Side-chain changes in a minibinder against a Variovorax DUF3168 protein

The target was a DUF3168 domain-containing protein from Variovorax, possibly a single domain of it, and the binder was an 84-residue minibinder. All structures were computed, and every effect described here rests on a model's assessment of the predicted interface, not on measurement.

Target sequence: MFLLEINLVERLRECLPAWEVMGWSTGKGNRDAAALVSVMFAAGALADVKEGAVGLAPGWSVLLSVKRGPAAAALLDTAISKVIEQLHNWVPGEAGGRKWGALKLARFAPPEFADGGLIGIELLFSTTGRYFGQE

Starting design: GEEEEEEAREESSRLYQATFRFRLRRMREVIEEFHRQGLLTPELKEELEELIRAKFEVQKPFFLSGEEELKREMEELVEFLRSQ

A model of the two together, with the target as the first chain:
Amino acid sequence: MFLLEINLVERLRECLPAWEVMGWSTGKGNRDAAALVSVMFAAGALADVKEGAVGLAPGWSVLLSVKRGPAAAALLDTAISKVIEQLHNWVPGEAGGRKWGALKLARFAPPEFADGGLIGIELLFSTTGRYFGQE
Amino acid sequence: GEEEEEEAREESSRLYQATFRFRLRRMREVIEEFHRQGLLTPELKEELEELIRAKFEVQKPFFLSGEEELKREMEELVEFLRSQ
């Protein structure tokens, strides 16, 4: 489940090449970054429960952050459109030896930054993966 | 110039600090949910603590003047995790 972060970060770097994209295990940062994408596992649910198997539905938070300013709204609107276009219904493939289903945008909200000079949006995507237990 | 480069780094630092602080809050919410569902095994707690600490170490060069406060906030999250 946590290794899926790598697939998300790679996809987001392809679709937002001007943004600094990072996760928990990836990306060191750019000292002059003006726009930041942060990817993190942020929610979890059971998709189904069957004898010997369970479907997990992890939620993945994609946080877009920029400095407030004359261009911020347009920059964010462009990035939001691109992230949704590239991630909604996107099949990430295998991560951690497990196939993951298509991502679905499940929620969005503005982040509550303590720094009033920042603006952003959080997009939460859900997917599914199957785990096996004792029979 | 040099002044413009310093301003860009300070602005970037504010971005990294706010993003990291938001991430600590989200991780706390994840920990609370896993605890509520009974999914927070000792092994998962050790993995999460290692991830939280590793992320702080990778990010701290970008916090500039905010590093000490963010370290305290990170340690509070780790203490919360351990208490679950």

The starting design laid its first helix across the target's strands and neighboring loops. Along that helix, Leu15, Tyr16 and Thr19 gathered around target Leu36, while Arg23, Arg26 and Met27 met target Met40. Binder Glu11, Arg14 and Arg26 formed salt bridges with target Lys67, Asp115 and Glu122, respectively. From the second helix, Lys55 lay against target Trp24, and Phe62 against the target loop from Gly29 to Arg31. Each change was made to the binder in the working design, meaning the best one so far.

1. The first design carried S12A, and its predicted effect was neutral. In the first helix, Ser12 had hydrogen-bonded to the backbone of target Arg31 and Ala33. Alanine gave up those bonds but still rested against target Asp32 and Ala33, suggesting that the hydroxyl added little. The starting design remained the working design.

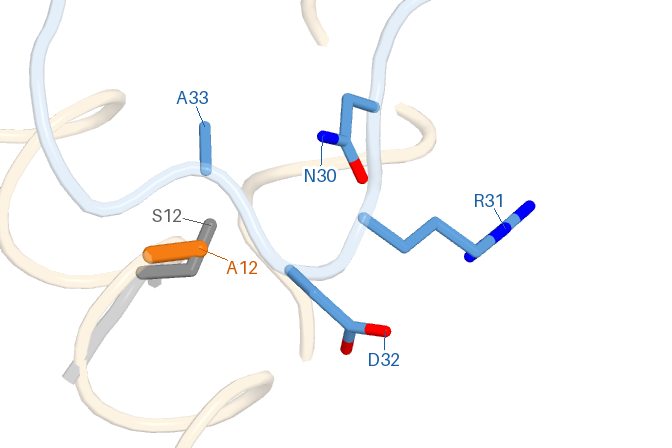
S12A is shown beside target Asn30, Arg31, Asp32 and Ala33, with the old side chain gray, the new one orange and the target's residues blue. Only one of the repeated predictions is pictured each time, with dashes for its possible hydrogen bonds; some don't hold up in repeat predictions, and the text doesn't count them.

2. L51Q left the prediction essentially unchanged. Leu51, in the binder's second helix, only grazed target Trp24, and glutamine made similarly faint contact with target Phe2 and Trp24. Neither seemed engaged enough to matter in this setting, and leucine stayed.

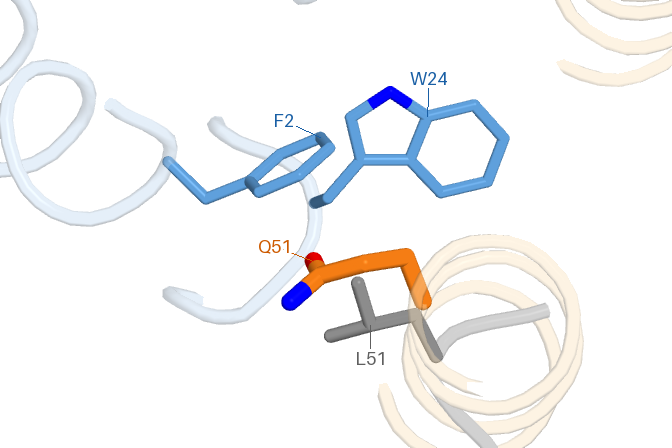
L51Q is shown with target Phe2 and Trp24.

3. Y16V had a strongly negative predicted effect. Binder Tyr16 had nestled among target Met22, Gly29, Asn30, Ala33 and Leu36, hydrogen-bonding to the Asn30 backbone. With valine, the binder could not be placed reliably. A short, branched side chain probably could not span this space between strands and loop, and the change was dropped.

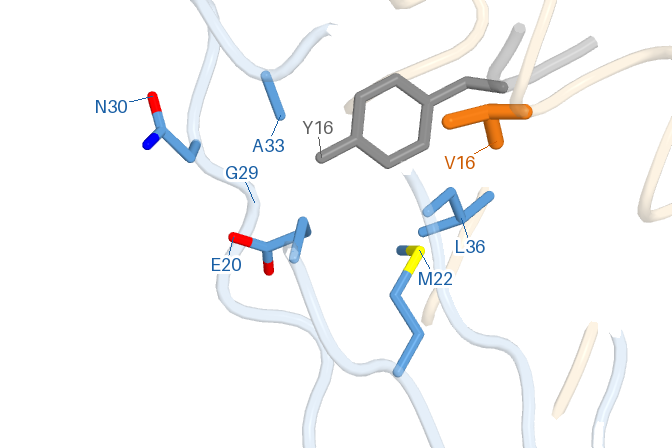
Y16V is shown among target Met22, Gly29, Asn30, Ala33 and Leu36.

4. For R26K, the predicted effect was positive. Like arginine, lysine at this first-helix position touched target Met40 and formed a salt bridge with target Glu122. It also sat near the like charge of target Arg107, normally a liability, so the contacts did not explain the gain. This became the working design.

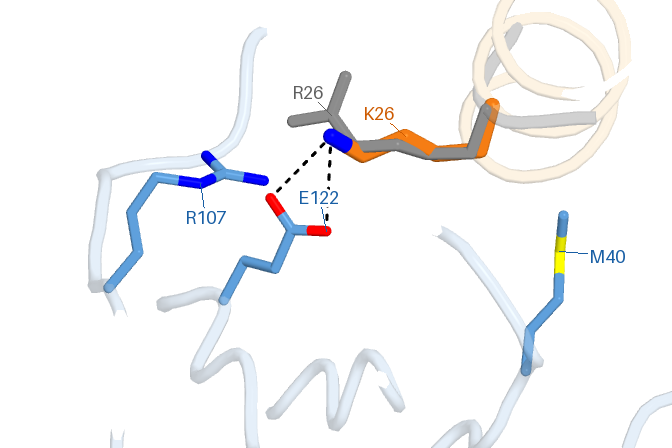
R26K is shown with target Met40, Arg107 and Glu122.

5. The design with L51F came out negative in the prediction. The new ring lay against target Phe2 as well as Trp24, but binder Met27 lost contact with target Trp24, and binder Phe62 with target Asn30. The added bulk may have disturbed the surrounding fit, and it was not kept.

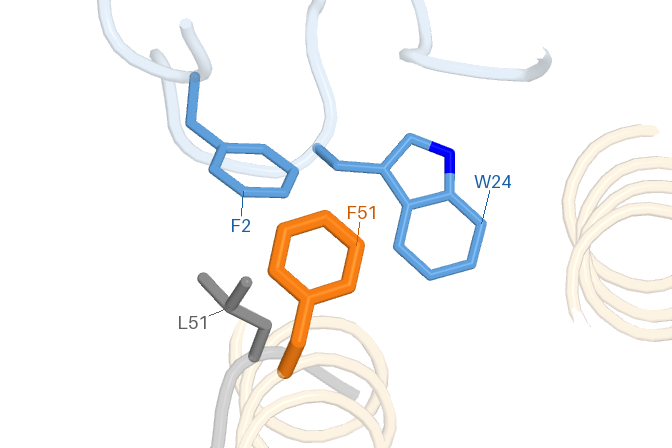
L51F is shown beside target Phe2 and Trp24.

6. With Y16E, the predicted effect was strongly negative. No dependable binding arrangement emerged once the tyrosine was gone from its place against target Met22 and Leu36. Glutamate offered a charge where there had been a broad aromatic surface. Together with the valine result, this suggested a need for the ring, its hydroxyl or both, and binder Tyr16 stayed.

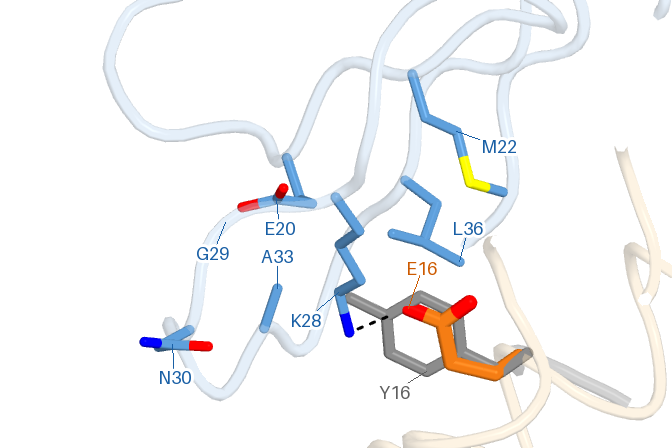
Y16E is shown among target Glu20, Met22, Asn30, Ala33 and Leu36.

7. This design combined R14L, R23H and K55M, with a negative predicted effect. Binder Leu14 could not keep the salt bridge to target Asp115. Binder His23 retained a hydrogen bond to target Ser38 and contact with Met40, but lost arginine's links to target Trp24 and Ser61. Binder Met55 still touched target Trp24 but lacked lysine's bond to the target Gly23 backbone. Any of these losses could have contributed, and none of the changes was kept.

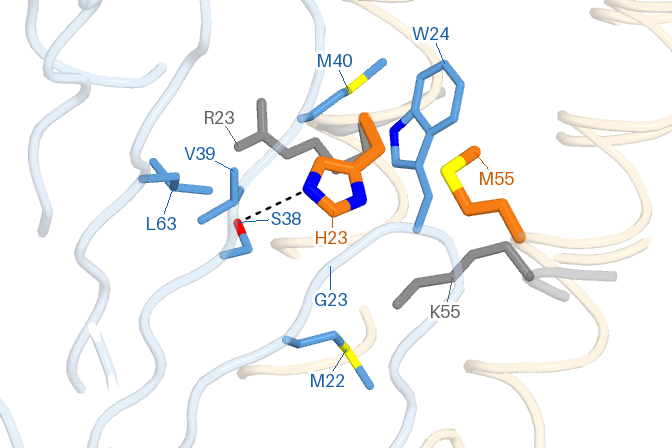
R23H and K55M are shown with target Gly23, Trp24, Ser38 and Met40.

8. R23Q produced a strongly positive predicted effect. Binder Arg23 had hydrogen-bonded to target Ser38 and Ser61, whereas glutamine bonded to the target Val39 backbone while staying against Trp24 and Met40. Binder Lys55 moved its backbone bond from target Gly23 to Trp24, and binder Val58 reached target Ser25. A shorter, neutral amide may have suited this partly nonpolar patch and let the second helix settle. The working design now carried R26K and R23Q.

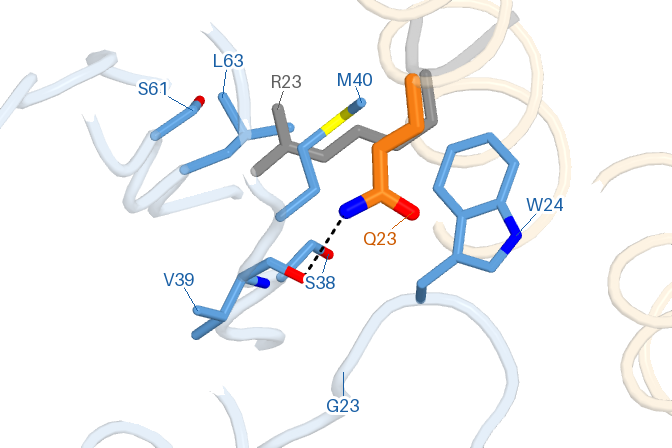
R23Q is shown with target Trp24, Ser38, Val39, Met40 and Ser61.

9. The predicted effect of I52H was strongly negative. Ile52, in the second helix, had only brushed target Trp24, and histidine made no consistent target contact. The backbone hydrogen bond between binder Leu51 and target Trp24 disappeared, as did a salt bridge from binder Arg9 to target Asp32. Isoleucine may have helped position the helices, and it was retained.

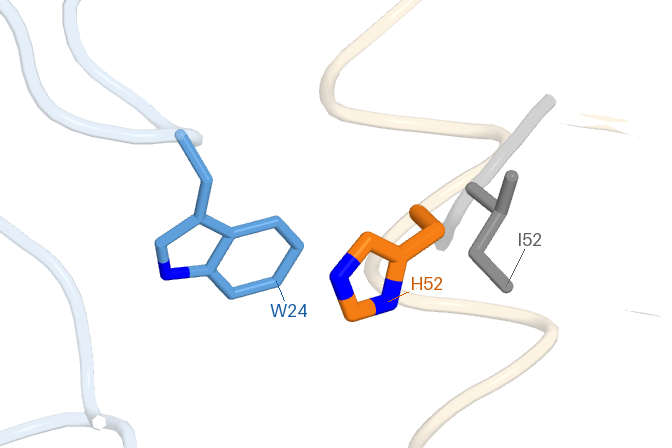
I52H is shown beside target Trp24.

10. V58R gave a large negative predicted effect. Arginine preserved valine's contact with target Ser25 and added a hydrogen bond to the target Trp24 backbone. Elsewhere, binder Arg25, Phe34 and Leu51 lost interactions with target Pro111, Phe41 and Trp24, respectively. Accommodating the long, charged side chain may have shifted the binder, and valine stayed.

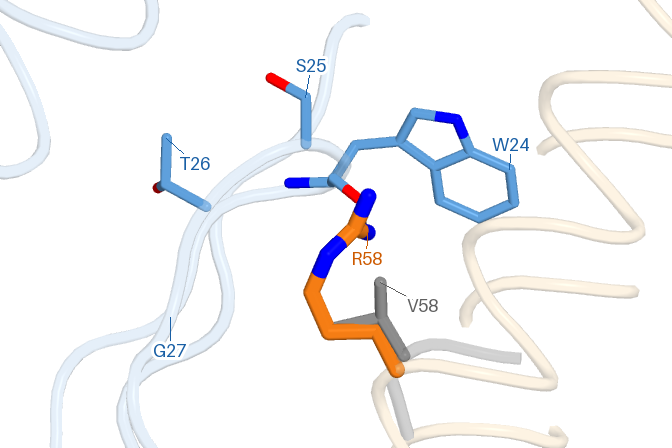
V58R is shown with target Trp24, Ser25, Thr26 and Gly27.

11. For the design carrying K55N, the prediction was strongly negative. Asparagine kept lysine's contact and backbone hydrogen bond with target Trp24, so the local picture explained little. The cost may have lain elsewhere: binder Leu51 lost its bond to target Trp24, binder Val58 left target Ser25, and binder Arg9 lost its salt bridge. The working design was unchanged.

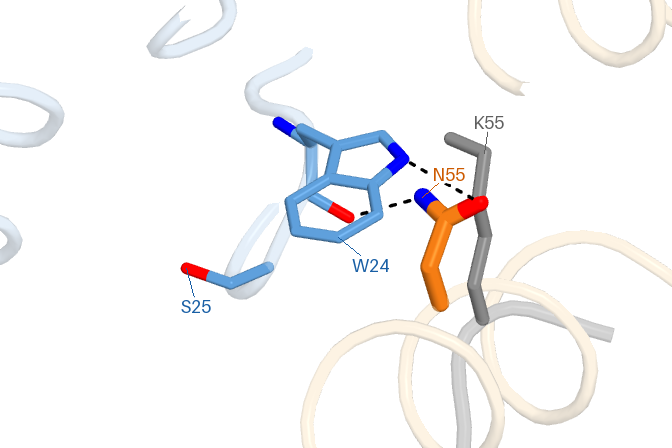
K55N is shown beside target Trp24 and Ser25.

12. T19V had a negative predicted effect. Valine, similar in shape to threonine, still sat on target Leu36 and Leu63. However, binder Leu51 and Lys55 lost their hydrogen bonds with target Trp24, hinting that a small difference in the first helix altered how the second one sat. Threonine was kept.

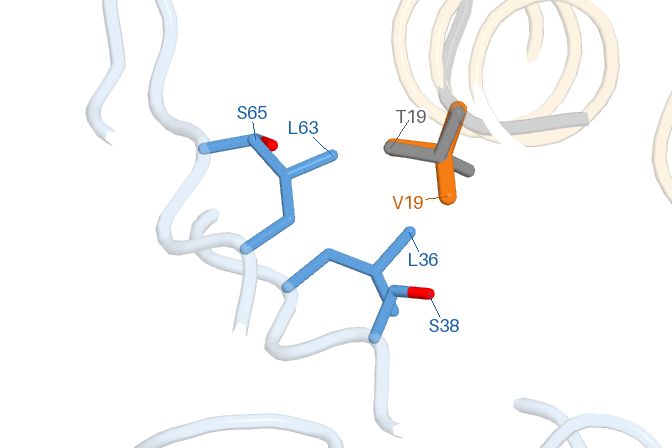
T19V is shown with target Leu36, Ser38, Leu63 and Ser65.

13. E11I, L51Q and K55N came together, and their predicted effect was positive. Binder Ile11 stayed against target Lys67 without the salt bridge. Binder Gln51 and Asn55 each both touched and hydrogen-bonded to target Trp24. K55N alone had been strongly negative, and L51Q neutral in an earlier setting, so the changes seemed to depend on their context. No single one could take the credit, and all three entered the working design.

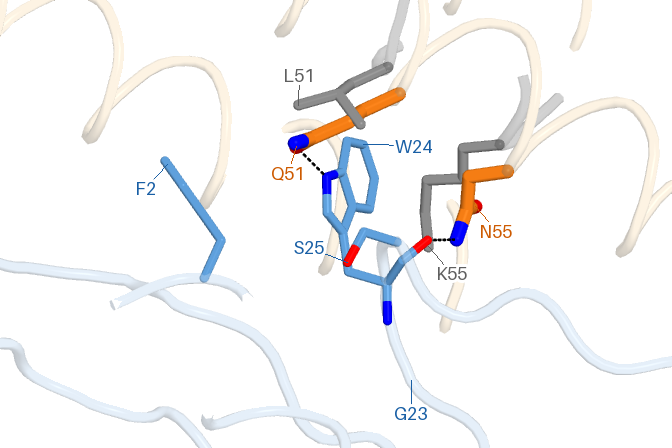
L51Q and K55N are shown with target Phe2, Gly23, Trp24 and Ser25.

14. Q51L restored the original leucine, and the predicted effect was negative. Leucine merely skimmed target Trp24 and Ser25, losing glutamine's hydrogen bond and close fit to Trp24. This isolated a contribution from binder Gln51, which stayed. Glutamine apparently helped when it could engage the tryptophan, as it had not in the second design.

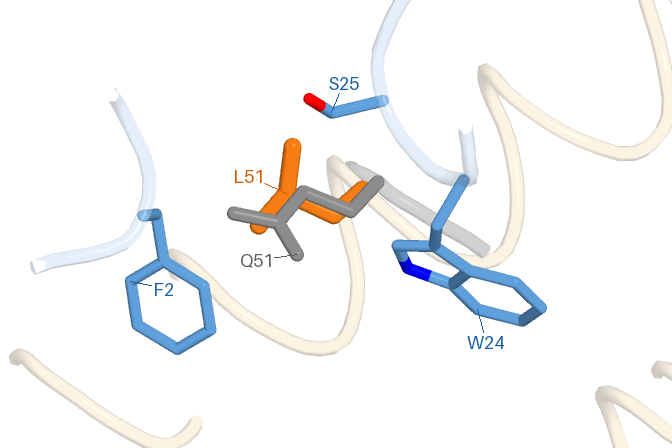
Q51L is shown with target Phe2, Trp24 and Ser25.

15. L44K was neutral in the prediction. Leu44, in the second helix, had no lasting contact with the target, and lysine only just reached target Phe2. The position was probably peripheral enough to tolerate a charge, and the change was not adopted.

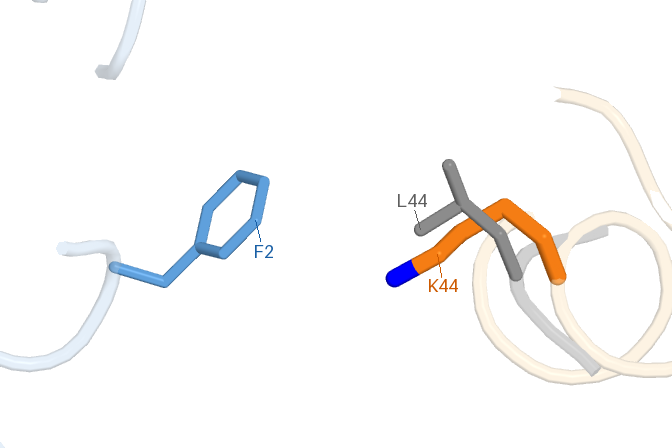
L44K is shown near target Phe2.

16. With A18V, the predicted effect was negative. Binder Ala18 had rested on target Phe113. Valine also reached target Leu118, while binder Arg14 lost its contact with that residue. Crowding, or valine's weaker preference for helices, may have outweighed the added surface, and alanine stayed.

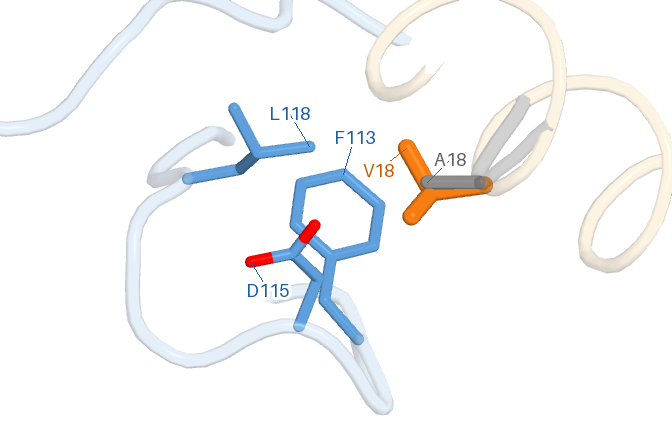
A18V is shown with target Phe113, Asp115 and Leu118.

The best design overall was the thirteenth, carrying E11I, R23Q, R26K, L51Q and K55N. Their combined predicted effect relative to the start was strongly positive, and the interface was modelled with confidence.

Final design: GEEEEEEAREISSRLYQATFRFQLRKMREVIEEFHRQGLLTPELKEELEEQIRANFEVQKPFFLSGEEELKREMEELVEFLRSQ

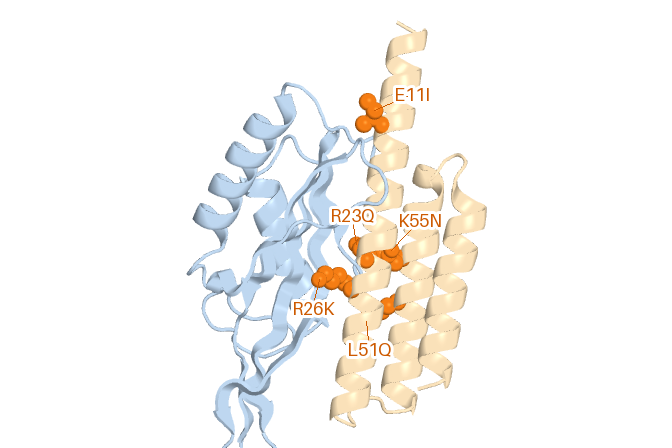
The whole final complex is shown with the target pale blue, the binder pale orange and the side chains that differ from the start as orange spheres.

For this target, the predictions favored a first helix with a largely nonpolar face: binder Leu15 and Tyr16 on target Leu36, Phe22 on target Leu63 and Pro111, Met27 on target Trp24 and Met40, and Val30 and Phe34 on target Phe41. Of these, only Tyr16 was varied, and it tolerated neither valine nor glutamate. On the same helix, the predictions preferred a small alanine at 18, threonine over valine at 19, lysine over arginine at 26 and, above all, neutral glutamine at 23.

On the second helix, they favored amides at 51 and 55 around target Trp24, a pairing tested only alongside binder Ile11, with branched nonpolar residues retained at 52 and 58. They argued against phenylalanine at 51, histidine at 52, arginine at 58 and asparagine at 55 on its own. Larger side chains that gained a local contact while costing others elsewhere were repeatedly disfavored.